Target, a MoaD/ThiS family protein from Thermoplasmata: MKIKFYGKLREMFGEELEIEDEIESIEELANFLMKKDARIKNLKEHLIFSRENKQISLKEKIVKGDEISVFLPPTGG

Starting antibody Fv: VH: QVQLQESGPGLVKPSQTLSLTCSFSGFSLDDVFVAVGWIRQPSGKGLEWLAHITSNDNKGYNPSLKSRLTISKDTSKNQVSLKITSVTAADTAVYFCARLDQRDWDLDSWGQGTLVTVSS VL: DIQMTQSTSSLSASVGDRVTITCRASQSIDKELNWYQQKPGKAVKLLIYWASDLASGVPSRFSGSGSGTDYTLTISSLQQEDFATYFCQQSYELPLTFGQGTKLEIK

The two are predicted to dock like this:
Amino acid sequence: MKIKFYGKLREMFGEELEIEDEIESIEELANFLMKKDARIKNLKEHLIFSRENKQISLKEKIVKGDEISVFLPPTGG
Amino acid sequence: QVQLQESGPGLVKPSQTLSLTCSFSGFSLDDVFVAVGWIRQPSGKGLEWLAHITSNDNKGYNPSLKSRLTISKDTSKNQVSLKITSVTAADTAVYFCARLDQRDWDLDSWGQGTLVTVSS
Amino acid sequence: DIQMTQSTSSLSASVGDRVTITCRASQSIDKELNWYQQKPGKAVKLLIYWASDLASGVPSRFSGSGSGTDYTLTISSLQQEDFATYFCQQSYELPLTFGQGTKLEIK
């Protein structure tokens, strides 16, 4: 699967990441990202995951070949 | 071809509520990457971000004005509205709406702006 | 709040000159910086996003660079239509904030 990153997430992970691991849900993907960079622990609930330009929830299944975009609104407010 | 157009009252008296509408075409607020923001510019001054609203109804407000601002959307009409309560002369400015790309939070298409003057 | 400073408010140059406009953030913003062009009577135009990426339809004579707190917009060979005011804007945190602008004037 391929993951595209935007904004602050580019600093943490680069513009994209290819994952060979079998990740079967967006929640598992969020946990995977937290293991790669601990800063995700405090950001997890604010991450927006999307597929085909639509927001997808943490419960969504991931299939082989999916391209997932991840972005984060500016902090604060 | 993305287009945005602001409409507002032109002249507002102090202490009243300023109501602005952004009407847009060439995009929809049902795209997760899309938001609409409001920015103002007093004459000869810099740009000040006021508020934004996203396709999933997430809202942000400039904290210096937060208690006076209300942003809302009507997705079926392709409109976003901003209200500013209790206006003073300091609220005299050109008001812009713009499309905001949530990926890098850039304002990639702007309206022409509408002048609002607060005067008795 | 992150303050954005454009230390030069007005800059005079001639057609054909190489022009550099600077922008400093009050803290590191990790390349979350955009550049805009404003001309009187025209819609504001996005030039550069994510510090260095050229927006659609923007001439290649425009470029952006920088990291951390210090960012620059460069016009490699100034054209007549480039006389305008230029603003930087950070997208690292809310409130979104703009530099005060740099007015580019004909010499």

The site spanned three neighbouring parts of the target. A helix carried the charged K8, R10 and E11, just after Y6 and G7. A strand surface presented I48, S50, S69 and F71 beside the polar N53 to Q55 loop, and the tail from L72 to G77 offered prolines and exposed backbone. In the starting design, the heavy chain covered the strands and polar loop, while both chains reached the helix and tail.

All structures and binding outcomes here were computed by prediction, and none was measured. Residues are numbered sequentially along each chain, without an antibody numbering scheme. Each variant was built on and compared with the baseline, the best design up to that point.

## Variant 1

Heavy-chain R103->I + light-chain Y92->W sent computed binding sharply down. In the baseline, R103 in CDR-H3 lay against target Y6, while Y92 in CDR-L3 rested on target K8 and hydrogen-bonded to it through its own backbone. The variant could not be placed reliably on the target, so its contacts were unknown. A short, branched isoleucine may have been unable to reach across Y6 as arginine did.

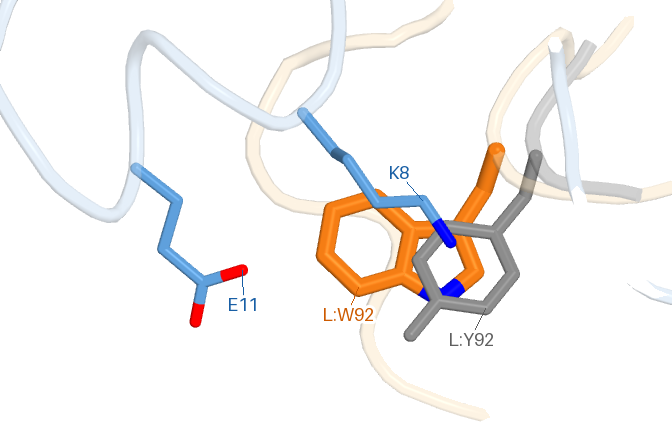
Light-chain Y92->W near target K8 and E11, with the old side chain in gray, the new one in orange and target residues in blue. These views use one predicted model apiece and draw its polar contacts as dashes; some don't hold up in repeat predictions, and the text doesn't count them.

## Variant 2

With light-chain E32->Y + W50->E, the antibody was expected to be a weaker binder. E32 in CDR-L1 had contacted target G7 and K8 and hydrogen-bonded to the K8 backbone, and W50 in CDR-L2 had lain against target R10. No dependable complex emerged. Glutamate could in principle pair with R10, but it lacks the flat ring against which arginine often stacks.

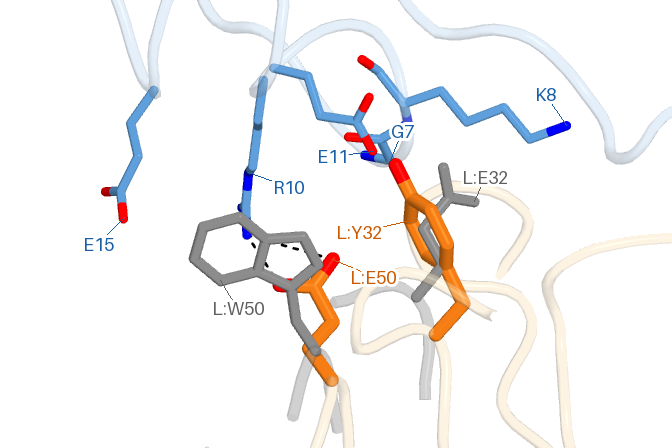
Light-chain E32->Y + W50->E with target G7, K8, R10, E11 and E15.

## Variant 3

Light-chain S91->M + Y92->W left computed binding about level, and neither mutation was kept. In CDR-L3, M91 only grazed target P74, as serine had. W92 stayed against target K8 and traded its hydrogen bond to that residue for a backbone-to-backbone one with target T75. Heavy-chain D31 gained contact with target N53, while light-chain E32 lost its G7 contact and its bond to the K8 backbone. Since W92 was tolerated here, R103->I became the likelier cause of the drop in variant 1.

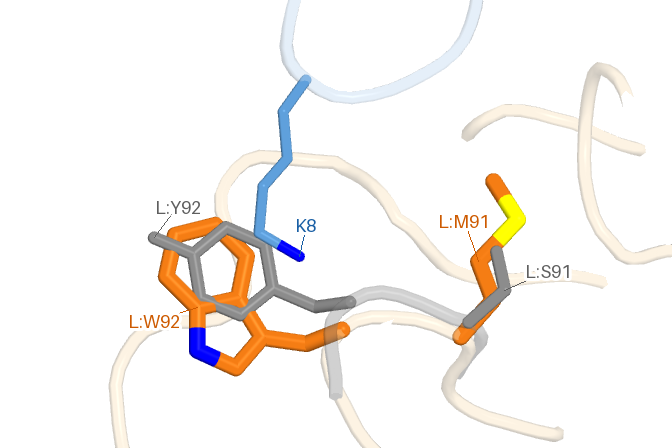
Light-chain S91->M + Y92->W with target K8.

## Variant 4

Computed binding hardly moved with heavy-chain V32->S + light-chain D30->N, so the baseline stood. V32 in CDR-H1 had nestled against the target's N53 to Q55 loop, bonded backbone to backbone with N53. Serine preserved that bond and added hydrogen bonds to target S50 and the N53 backbone. Light-chain N30 gave up the faint contact that aspartate had made with target E11. The new hydrogen bonds may only have repaid the cost of taking polar groups out of water.

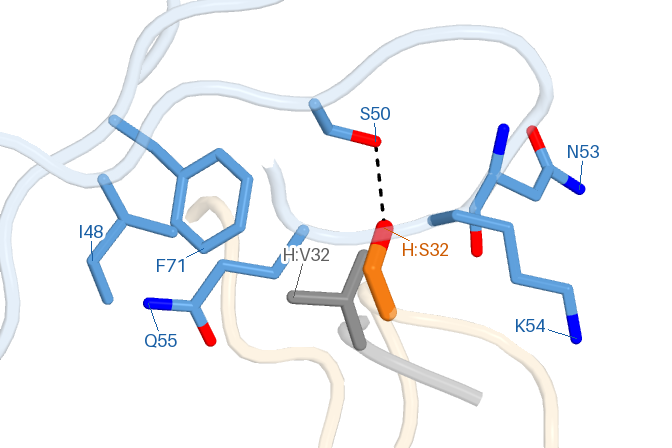
Heavy-chain V32->S among target I48, S50, N53, K54, Q55 and F71.

## Variant 5

Heavy-chain N56->D + light-chain E93->K brought computed binding down. N56 in CDR-H2 had hydrogen-bonded to target Q55, which aspartate scarcely reached, and heavy-chain D30 lost its backbone hydrogen bond to target K54. Light-chain position 93 stayed at the fringe of target P74 and T75 with either charge. This pointed tentatively to N56->D, which removed a side-chain hydrogen bond donor.

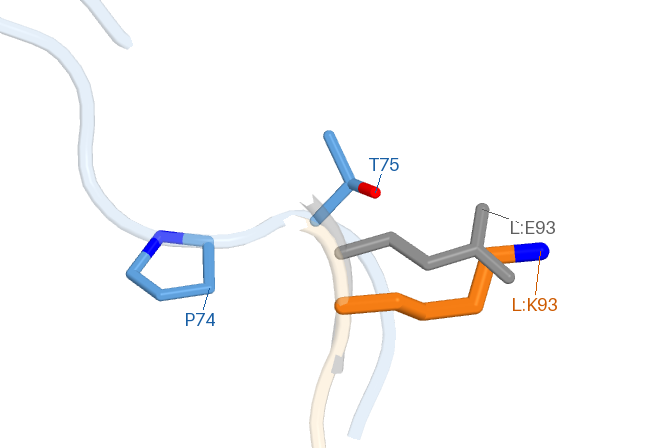
Light-chain E93->K beside target P74 and T75.

## Variant 6

The pair heavy-chain R103->Y + light-chain Y92->W was expected to give a much weaker binder. The predicted complex was too uncertain to show what replaced R103 against target Y6, or Y92 against target K8. Given the tolerance of W92 in variant 3, suspicion again fell on position 103, where an aromatic ring seemed no substitute for arginine's flexibility and charge.

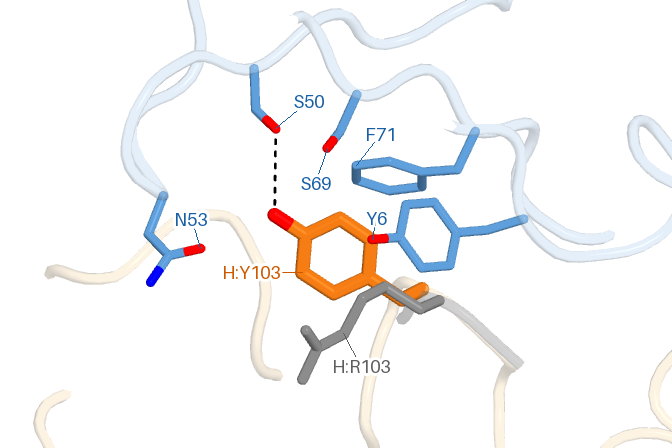
Heavy-chain R103->Y with target Y6, S50, N53, S69 and F71.

## Variant 7

Computed binding fell steeply with heavy-chain V32->L + light-chain W50->P. V32 had fitted against the target's polar loop and W50 against target R10, but the variant had no trustworthy placement. Leucine may have crowded the loop, while proline removed a broad ring and could have distorted CDR-L2. The two effects could not be separated.

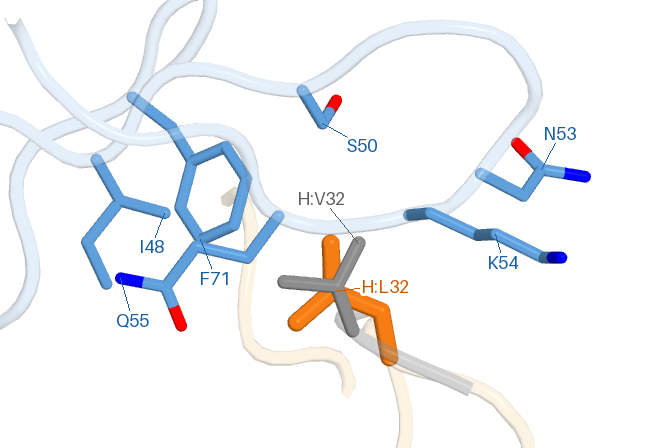
Heavy-chain V32->L near target I48, S50, N53, K54, Q55 and F71.

## Variant 8

Heavy-chain Q102->W + light-chain S91->V drove computed binding far down. Q102 in CDR-H3 had leaned on target F71, and S91 had just brushed target P74. With no reliable structure, contacts could not explain the loss. Either the bulky tryptophan or the branched valine might have disturbed how the CDR3 loops fitted together.

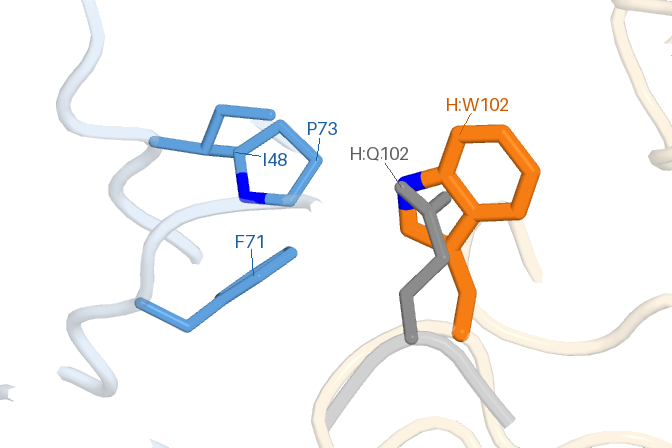
Heavy-chain Q102->W beside target I48, F71 and P73.

## Variant 9

Light-chain D30->R + Y92->D made little difference to computed binding and was not carried forward. D92 replaced tyrosine's contact with target K8 by a salt bridge, and its backbone bonded to that of target T75. Position 30, formerly just within reach of target E11, now put a positive arginine against K8. A favourable charge pair and a repulsive one may have cancelled at the same lysine.

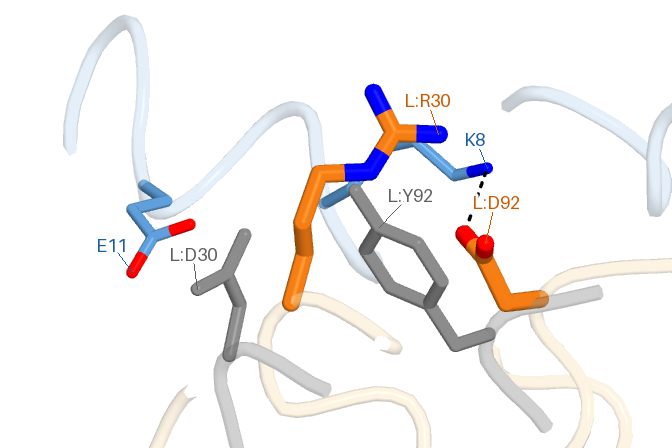
Light-chain D30->R + Y92->D with target K8 and E11.

## Variant 10

Carrying heavy-chain R103->Y + light-chain S91->K, the design was expected to be a far weaker binder. It gave no credible complex to compare with the old contacts, R103 on target Y6 and S91 at the edge of target P74. Every replacement of R103 had now accompanied a large drop, although a lysine near the nonpolar P74 could also have been costly.

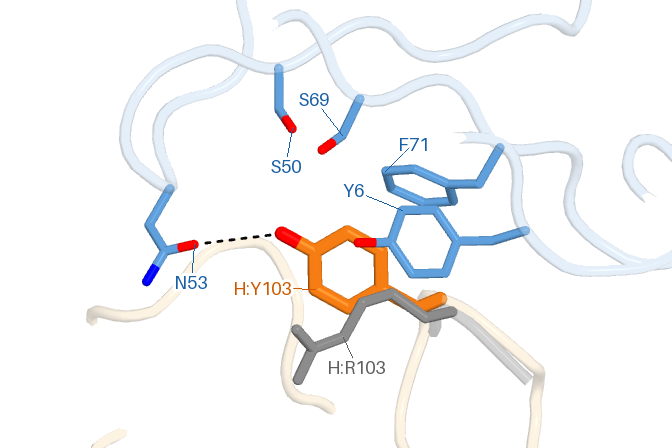
Heavy-chain R103->Y near target Y6, S50, N53, S69 and F71.

## Variant 11

Heavy-chain F33->Y + light-chain Y92->D raised computed binding, and this variant became the baseline. In CDR-H1, Y33 retained phenylalanine's contacts with target N53, S69 and F71 and added hydrogen bonds to target S50 and S69. D92 again formed its salt bridge with target K8 and its backbone bond with T75. Nearby, heavy-chain D31 engaged target N53 and R103 reached target F71, though heavy-chain D30 lost its bond to K54.

Tyrosine plausibly suited a patch where serine hydroxyls bordered an aromatic ring. D92 may also have helped now that R30 was absent, so neither mutation earned sole credit.

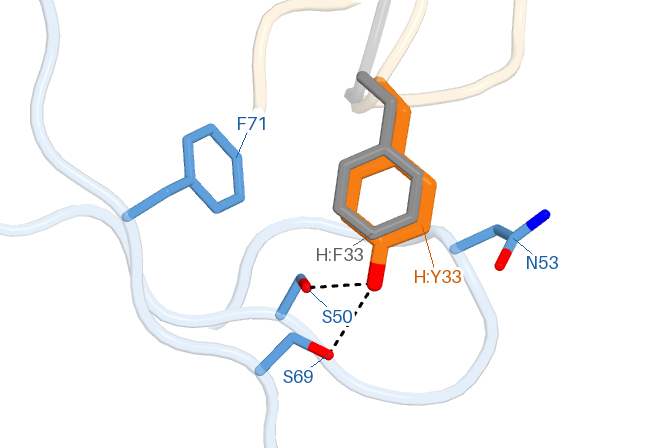
Heavy-chain F33->Y among target S50, N53, S69 and F71.

## Variant 12

Computed binding held roughly steady with heavy-chain T54->I + Q102->R, and the baseline was unchanged. Position 54 in CDR-H2 made no lasting target contact as either residue. R102 rested on target F71 as glutamine had, suggesting that either long, flexible side chain could fit. Heavy-chain D31 let go of target N53, and Y33 sat less closely against target S69, at no clear net cost.

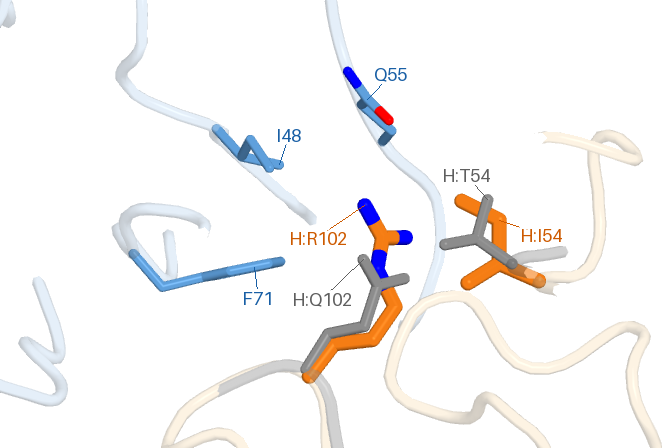
Heavy-chain T54->I + Q102->R with target I48, Q55 and F71.

## Variant 13

With heavy-chain Q102->R + W105->N, the antibody was expected to be a stronger binder, and both mutations were kept. R102 maintained the contact with target F71. W105 in CDR-H3 had covered target P73 and P74, whereas the smaller asparagine touched P74 and hydrogen-bonded to the backbone of target L72.

The light chain adjusted as well. Its D30 formed a salt bridge with target K8, L96 met target P74, D92 added a hydrogen bond to target T75, and D53 escaped the like charge of target E15, although E32 lost its bond to the K8 backbone. Because Q102->R had brought no gain in variant 12, removing the bulky tryptophan may have let the antibody settle better, but that change was never tested alone.

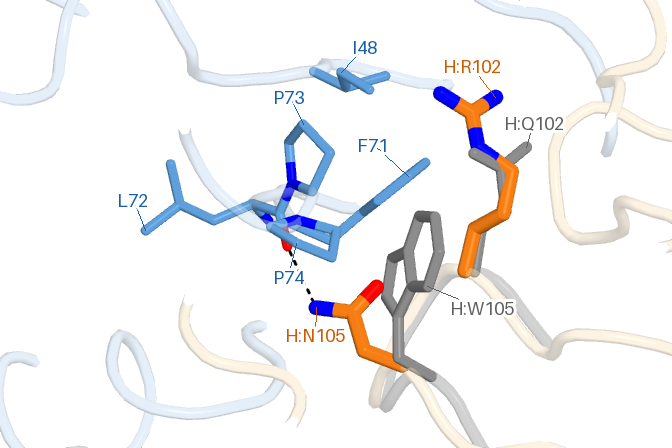
Heavy-chain Q102->R + W105->N with target I48, F71, L72, P73 and P74.

## Variant 14

Computed binding went down with heavy-chain R102->W + light-chain E93->D. Tryptophan extended the contact from target F71 to P73 and P74, but heavy-chain Y33 lost its hydrogen bond to target S50 and its close fit against S50 and S69. D93, like glutamate, only skimmed target P74 and T75. The large ring seemed to gain surface at the expense of Y33.

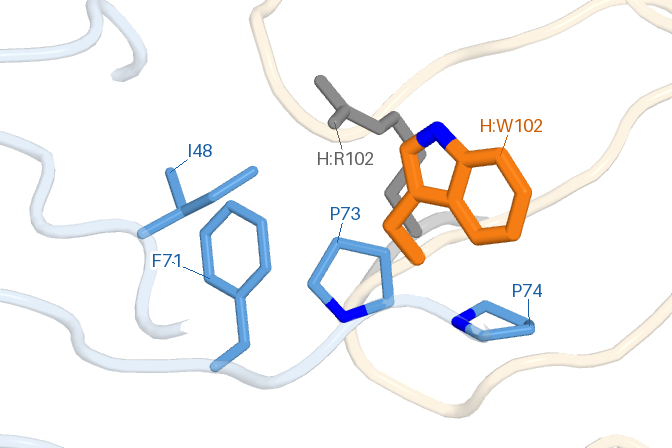
Heavy-chain R102->W beside target I48, F71, P73 and P74.

## Variant 15

Light-chain D30->E + L96->F moved computed binding up, giving a new baseline. E30 kept the salt bridge to target K8, and F96 in CDR-L3 lay against target P74 as leucine had. Heavy-chain N105 lost its P74 contact, and light-chain D92 lost its recently added bond to T75. The contacts did not explain the gain. Glutamate's extra reach may have eased the salt bridge, and aromatic rings often stack well on proline.

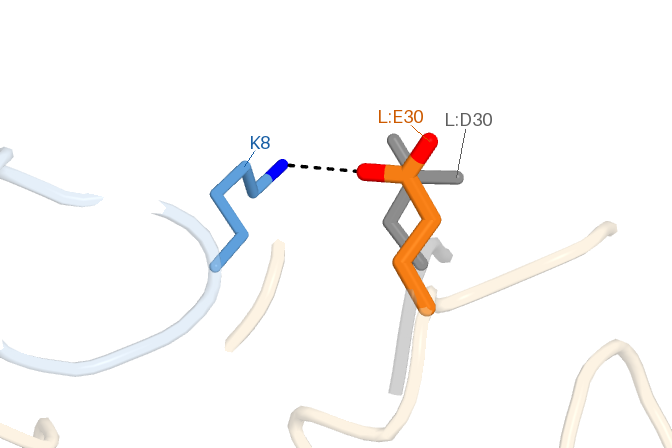
Light-chain D30->E beside target K8.

## Variant 16

Heavy-chain R102->W + light-chain E32->F was expected to make a much weaker binder. W102 spread from target F71 onto I48 and P73, and heavy-chain Y33 again lost its hold on target S50. F32 touched target G7 as well as K8 but removed a negative charge beside that lysine, while light-chain D92 lost its backbone pairing with target T75. The repeated disturbance of Y33 implicated W102, with the lost acid possibly deepening the fall.

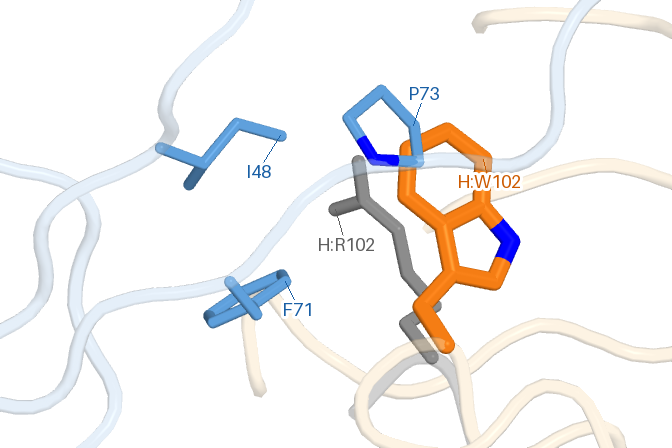
Heavy-chain R102->W near target I48, F71 and P73.

## The final design

The best design overall was variant 15: VH: QVQLQESGPGLVKPSQTLSLTCSFSGFSLDDVYVAVGWIRQPSGKGLEWLAHITSNDNKGYNPSLKSRLTISKDTSKNQVSLKITSVTAADTAVYFCARLDRRDNDLDSWGQGTLVTVSS VL: DIQMTQSTSSLSASVGDRVTITCRASQSIEKELNWYQQKPGKAVKLLIYWASDLASGVPSRFSGSGSGTDYTLTISSLQQEDFATYFCQQSDELPFTFGQGTKLEIK

It carried heavy-chain F33->Y + Q102->R + W105->N and light-chain D30->E + Y92->D + L96->F. Its interface was predicted with confidence, and it was expected to be a far stronger binder than the starting antibody.

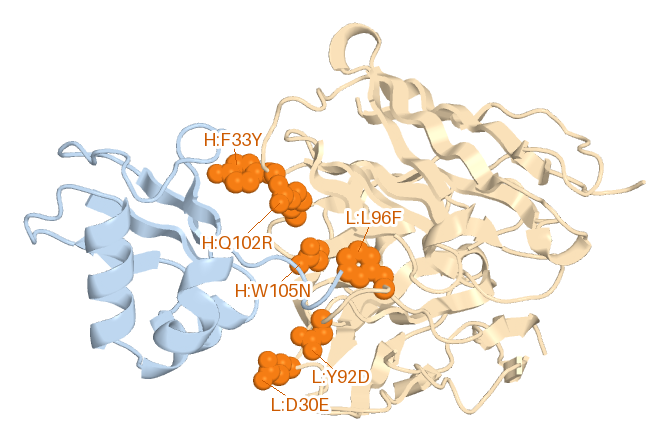
The whole final complex, with the target in pale blue, the binder in pale orange and side chains that differ from the start as orange spheres.

## What this target wants

On the target's strands, the predictions favoured tyrosine at heavy-chain 33, with its ring against F71 and a hydrogen bond to S50. Long, flexible arginines suited heavy-chain 102 and 103, over target F71 and Y6. A small residue at heavy-chain 32 paired with the backbone of target N53.

At the helix, the predictions favoured complementary charge. Light-chain E30, E32 and D92 surrounded target K8, heavy-chain D104 and light-chain D53 paired with target R10, and light-chain K31 met target E11. Light-chain W50 supplied a broad ring against R10. Along the tail, the preferred design bonded to target T75 through the backbones of light-chain D92 and L94, covered P74 with light-chain L94 and F96, and had a smaller, polar residue at heavy-chain 105.

Because mutations came in pairs, the warnings for single positions remain inferences. The predictions argued against replacing heavy-chain R103 or light-chain W50, and against tryptophan at heavy-chain 102 or an aromatic residue at light-chain 32. More tentatively, they disfavoured aspartate at heavy-chain 56 and positive charge beside target K8.